The binder in this post, a nanobody, covers a mostly helical surface on a virulence protein from Rhizobiaceae. Two helical stretches and a loop present a mix of hydrophobic, polar and acidic side chains.

The target sequence: MTAEVSPPQVSQADTSSRRKSAEKKSRKAAPDIGRPIAKRQKQQVIGKRSEEGKIQVFLSAALPARGISKSFERLCRQYAPAKSLQMILRRALDDYEVLLENGDLDNLPETYTEAVAPEVCGIIQTSRIMPLRLIERARAHFDPLGFESDRAFGRKLASAALAIFFEIQAQHQ

The starting nanobody: QLQLVESGGGLVQAGGSMRLSCAASRNISFYEMGWHRQAPGKQRELVAKIFLKNTDYADSVKGRFTISRDNTKNTVYLQMNSLKVEDTAVYYCAANIFGYEEWYWGQGTQVTVSS

Here is the predicted structure of the unmutated complex.
């Protein structure tokens, strides 16, 4: 399931996404009684995401250098480079979720050679709704001490997913 | 292409043990590796599979067979204990690179369990 892309800076997207978001916020302005059931409320907030079992993750990734991916280069004959990488990233993240379910990520590639030429370099930004349990596992792998921002984590996650996709593609050839 | 070569089969008495090996011609880290078997007149069936740290077994062999692998040797093993006559089959090593529907098979090795 490929989640829609949710640009982090598009505040207007919030209003267009759901009228229910207004309901969430305007909900009888619960009194600030500090219902000390914070654990339960935290679980309920996470529970809404945990009921779906998923959270939105913001991701960024650099365009790969020439020669890194035949699929990227083939797509670039039909689509802009940013769209081409976004299409590949979607598949790479589908694959990465399976890897997260099935095992230890140690010794897998986490980076790939990025494009450096001005006309072909760039950073894509996107988002994806992913199972919370898998994100927690990815966090434990990439940021075990918890020091990295969500942005830095999302960059590492996307980069690792793409690196693995490119490596498997190269081996399949 | 990935090449798989099984070894270790042969004749064994019921109740005995046997270890099969499957040597791969290259790195298997991104492969789901498995053992399948085919008894005479029957369909090939999955016996055990391993991907990363996860293993899975057919119900008929749980507790008796153990799949393992050594990525530094590009080798997958099937330890078969408490063998039964019903385990008699040709055992095949199989591999599928993650993300693709492309299967590679070994030549098979005969395992015969006598009563």

Residues are numbered sequentially along each chain, not by an antibody scheme. All structures and binding effects here are computed, not measured. Each round makes its substitutions on the best design so far.

Round one tries R26Y in the nanobody's CDR1, and the variant is predicted to associate with the target less readily than the starting design. Arg26 hydrogen bonds to the backbone of target Gln171. With tyrosine there, the complex has no reliable modelled pose, so the cause is unclear. Arginine stays.

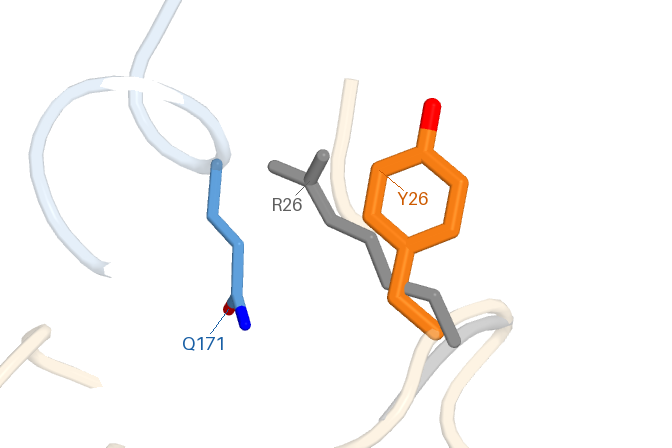
R26Y laid onto the earlier design's pose, with the old side chain in gray, the new one in orange and target Gln171 in blue. Only one of the repeated predictions is pictured each time, with dashes for its possible hydrogen bonds; some don't hold up in repeat predictions, and the text doesn't count them.

I97L, in CDR3, is predicted to benefit binding. Both side chains rest against target Ile168, Gln171 and His172, but the nanobody takes up a different pose. Moving the side chain's branch one carbon outward may let it fit this helix more comfortably. Leu97 is carried forward.

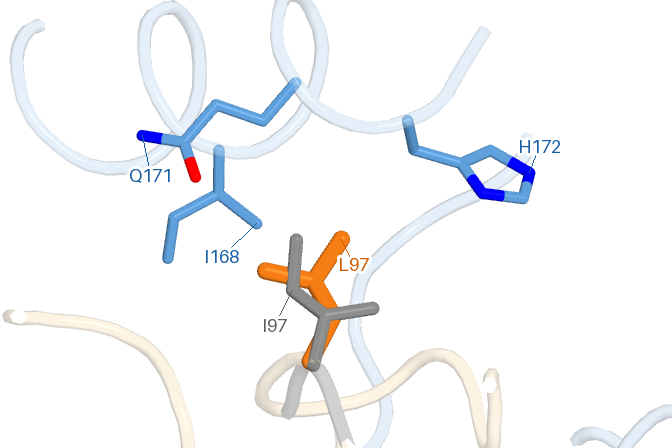
I97L beside target Ile168, Gln171 and His172, with the old binder laid onto the new pose.

For Y100S, also in CDR3, we'd expect weaker binding than with the best design so far. Tyr100 lies against target Ile168 and His172, whereas serine makes no lasting contact and the pose changes. Serine is probably too short to cover that surface, and it is dropped.

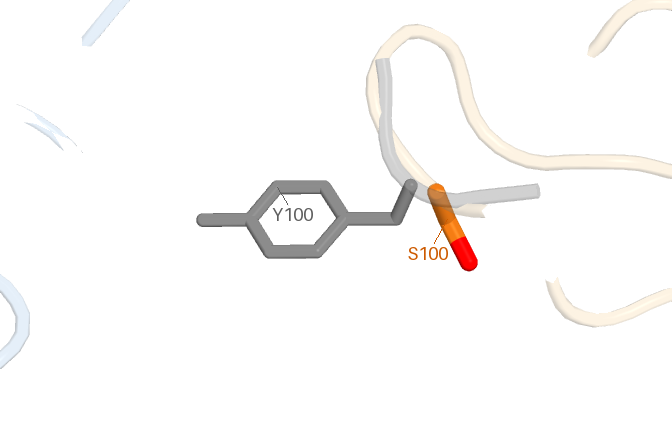
Y100S with the old binder laid onto the new pose and no target residue near enough to draw.

With F30H in CDR1, predicted affinity falls sharply. Phe30 nestles among target Leu108, Pro109, Ile164, Glu167 and Ile168. The histidine variant cannot be placed with confidence, but a polar ring is plausibly a poor match for such a greasy patch. Phenylalanine stays.

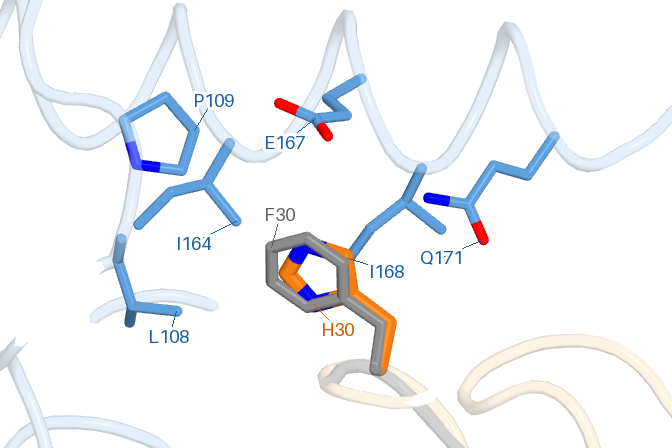
F30H laid onto the earlier pose, among target Leu108, Pro109, Ile164, Glu167, Ile168 and Gln171.

The next round, S29Y+G99R, seems to help predicted binding. In CDR1, Ser29 has no regular partner, while Tyr29 hydrogen bonds to the backbone of target Asp104 and leans on Leu108. In CDR3, Gly99 only grazes target Arg35, Pro36 and Ile37, while Arg99 forms a salt bridge with Asp95, despite the like charge of target Arg91 nearby. The pose changes too, and either substitution could be responsible. Both are kept.

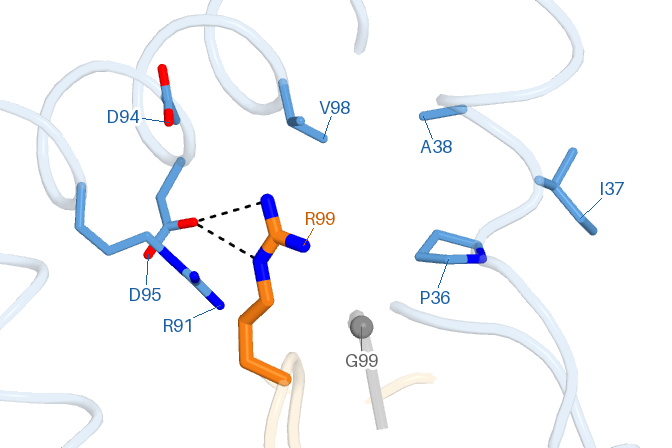
G99R with nearby target residues, including Arg91, Asp94, Asp95 and Val98.

The affinity of F51Y+Y100Q is estimated to be far lower than that of the best design so far. Position 51, in CDR2, goes from brushing target Val98 to brushing Leu99. Tyr100 covers target Ile168, Gln169 and His172, but glutamine reaches only His172, albeit with a hydrogen bond. As the pose shifts, binder Phe30 loses target Glu167, and binder Lys53 loses its backbone hydrogen bond to target Asn102. This round cannot separate the two substitutions, and neither is kept.

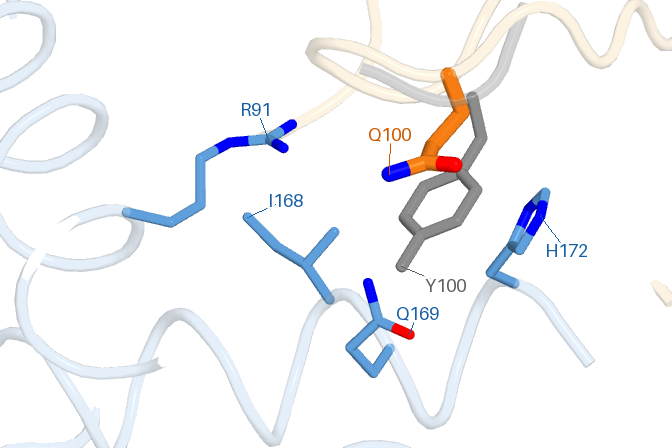
Y100Q with target Arg91, Ile168, Gln169 and His172.

E101P, in CDR3, gives a variant predicted to associate more readily. Neither residue holds a steady contact with the target, and the shifted pose takes binder Phe30 away from target Glu167, so the contacts don't explain the gain. Proline may stiffen the loop in a useful shape. It joins the design.

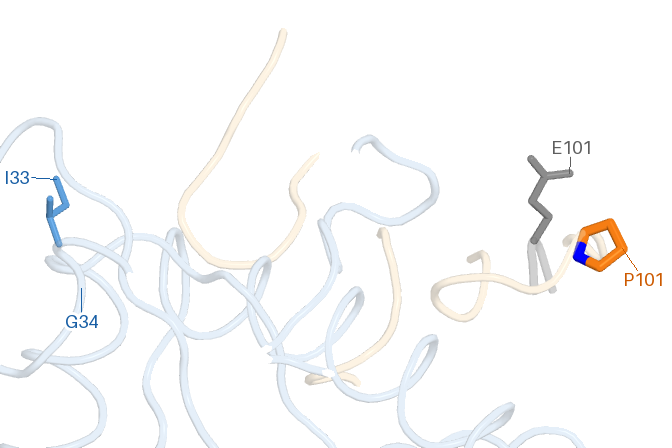
E101P with target Ile33 and Gly34.

Y100L is predicted to be highly detrimental to binding. Leucine still meets target His172 but gives up Ile168, and binder Lys53 slides from target Asn102 to Asp104 as the pose shifts. Hydrophobicity alone appears insufficient here, perhaps because it takes a long, flat ring to span Ile168 and His172. Tyr100 stays.

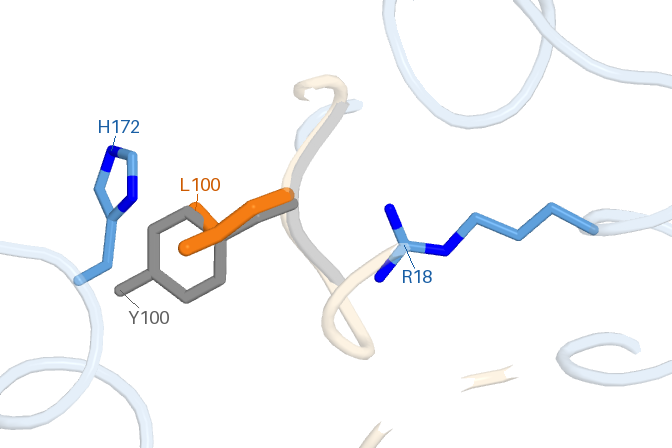
Y100L with target Arg18 and His172, the old binder laid onto the new pose.

For L97M, we'd expect weaker binding than with the best design so far. Methionine touches the same target residues as leucine: Ile168, Gln171 and His172. However, the pose moves, binder Tyr100 leaves Ile168, and binder Glu102 loses its hydrogen bond to His172. The longer chain may keep its own partners at its neighbours' expense, so Leu97 remains.

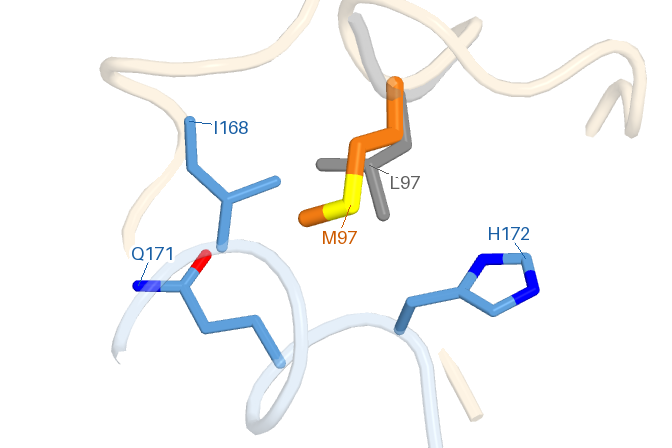
L97M against target Ile168, Gln171 and His172, with the old binder laid onto the new pose.

With Y29E, computed affinity drops. Glutamate still touches target Leu108 but lacks tyrosine's hydrogen bond to the Asp104 backbone, and its charge may be unwelcome beside that acidic residue. CDR2 rearranges its contacts as the pose shifts: Phe51 gains target Leu99, Leu52 loses target Gly103, and Lys53 trades target Asn102 for a salt bridge with Asp104. Tyr29 is retained.

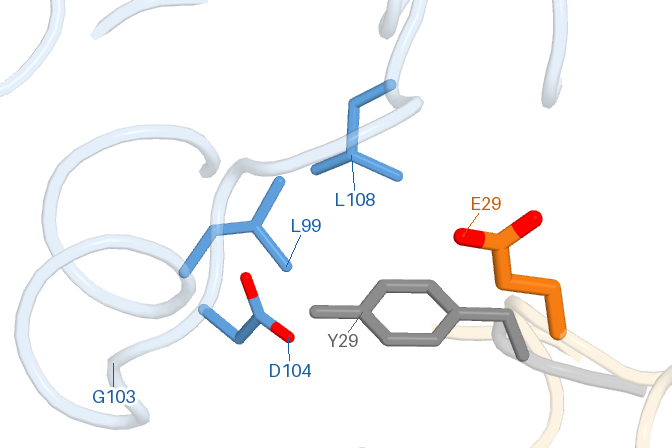
Y29E with target Leu99, Gly103, Asp104 and Leu108.

R26M seems to help modelled binding. It removes arginine's hydrogen bond to the backbone of target Gln171, and methionine finds no lasting contact in its place, so the interface offers no explanation. Since tyrosine fares worse here, simply removing the charge is unlikely to be the whole story. Met26 is carried forward.

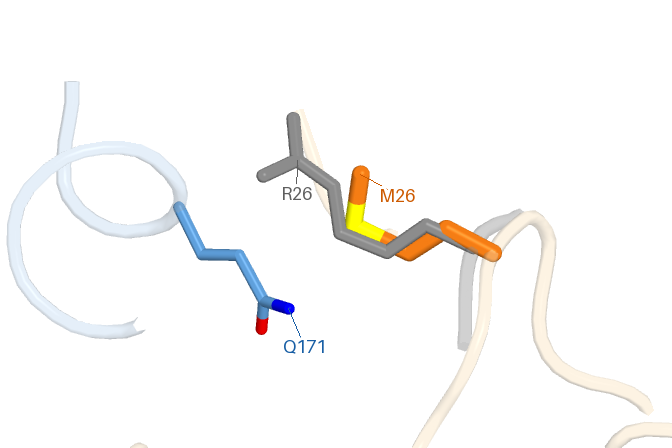
R26M beside target Gln171.

The Y100G variant's affinity is estimated to be far below that of the best design so far. Without a side chain, position 100 lets go of target Ile168 and His172. The pose shifts, binder Leu97 loses target Gln171, and binder Glu102 no longer hydrogen bonds to His172. Tyrosine probably helps seat the surrounding loop, which glycine's flexibility could loosen further. The substitution is dropped.

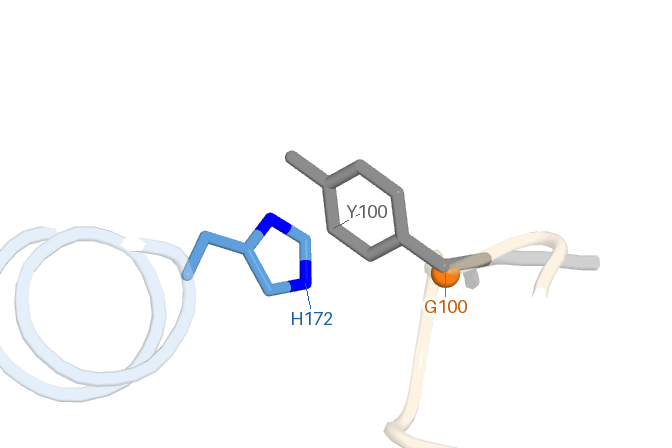
Y100G near target His172, with the old binder laid onto the new pose.

F98W, in CDR3, is predicted to associate about as readily as the best design so far. Phe98 sits against target Asp95 and Val98, and tryptophan extends that footprint to Leu99 and Ile168. Meanwhile, binder Leu52 loses Val98 and binder Asn54 loses its hydrogen bond to target Asn102. The gains and losses may cancel, and Phe98 stays.

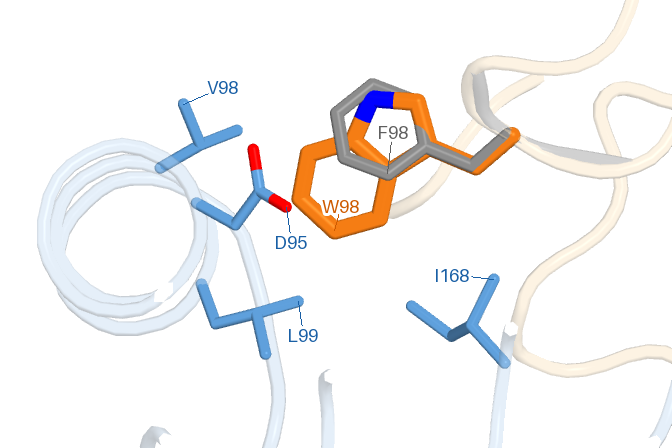
F98W with target Asp95, Val98, Leu99 and Ile168, the old binder laid onto the new pose.

F51Y on its own is predicted to be very detrimental to binding. Phe51 only skims target Val98, and tyrosine has no steady contact, yet the pose shifts and binder Tyr100 comes off target Ile168. The added hydroxyl may disturb how the nanobody supports its loops. This substitution could also account for much of the earlier F51Y+Y100Q result, leaving glutamine's effect unknown. Phe51 is kept.

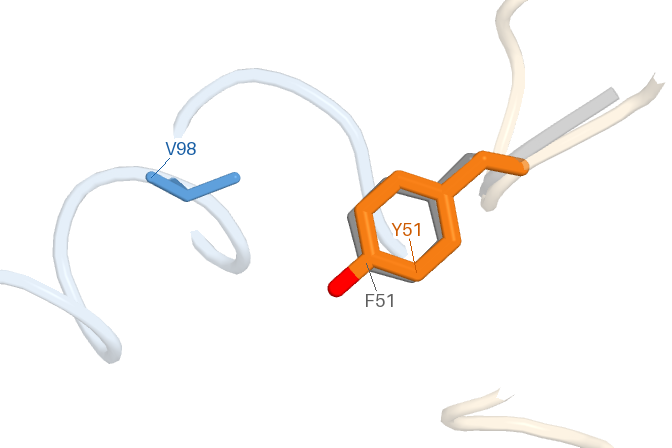
F51Y near target Val98.

For F98R, we'd expect much weaker binding. Phenylalanine's contacts with target Asp95 and Val98 disappear, and arginine forms no stable salt bridge to replace them. In the shifted pose, binder Tyr29 gains target Leu99, but Leu97 loses target Gln171 and Tyr100 loses target Ile168. With tryptophan tolerated, this position appears to prefer an aromatic ring to a charge. Arginine is rejected.

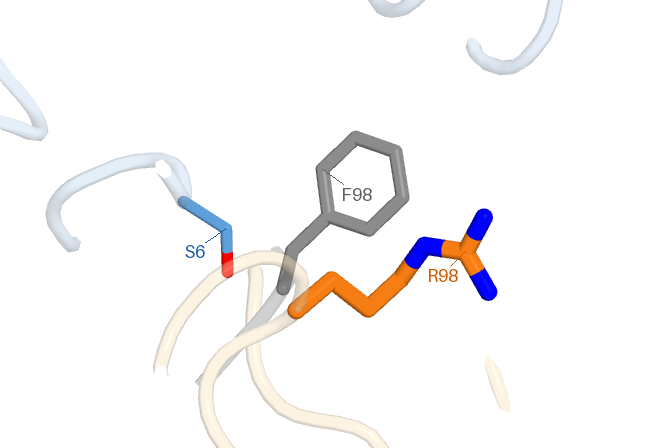
F98R with target Ser6, the old binder laid onto the new pose.

The best design overall is R26M+S29Y+I97L+G99R+E101P. It has a confidently modelled interface and is predicted to bind far better than the start.

Its sequence: QLQLVESGGGLVQAGGSMRLSCAASMNIYFYEMGWHRQAPGKQRELVAKIFLKNTDYADSVKGRFTISRDNTKNTVYLQMNSLKVEDTAVYYCAANLFRYPEWYWGQGTQVTVSS

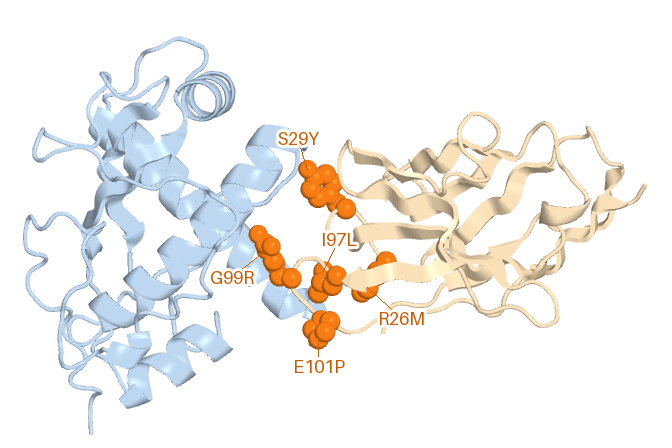
The whole final complex, with the target in pale blue, the binder in pale orange and the side chains that differ from the start as orange spheres.

So what does this target want? The predictions favor well-fitted hydrophobic cover around target Ile168. Binder Phe30 supplies it on one side, also reaching target Leu99, Leu108 and Ile164. Binder Leu97 and Tyr100 bridge Ile168 and His172, while binder Glu102 hydrogen bonds to that histidine. On the other helix, an aromatic ring at binder position 98 suits target Asp95 and Val98.

Around that core, the favored design pairs binder Arg99 with target Asp95 and binder Tyr29 with the backbone of target Asp104, and its Leu52, Lys53 and Asn54 gather around target Asn102. The predictions also favor Met26, Phe51 and Pro101 in the binder, though they make little or no direct contact.

They argue against histidine at binder position 30, glutamate at 29, arginine at 98, methionine at 97, tyrosine at 26 or 51, and smaller, non-aromatic side chains at 100.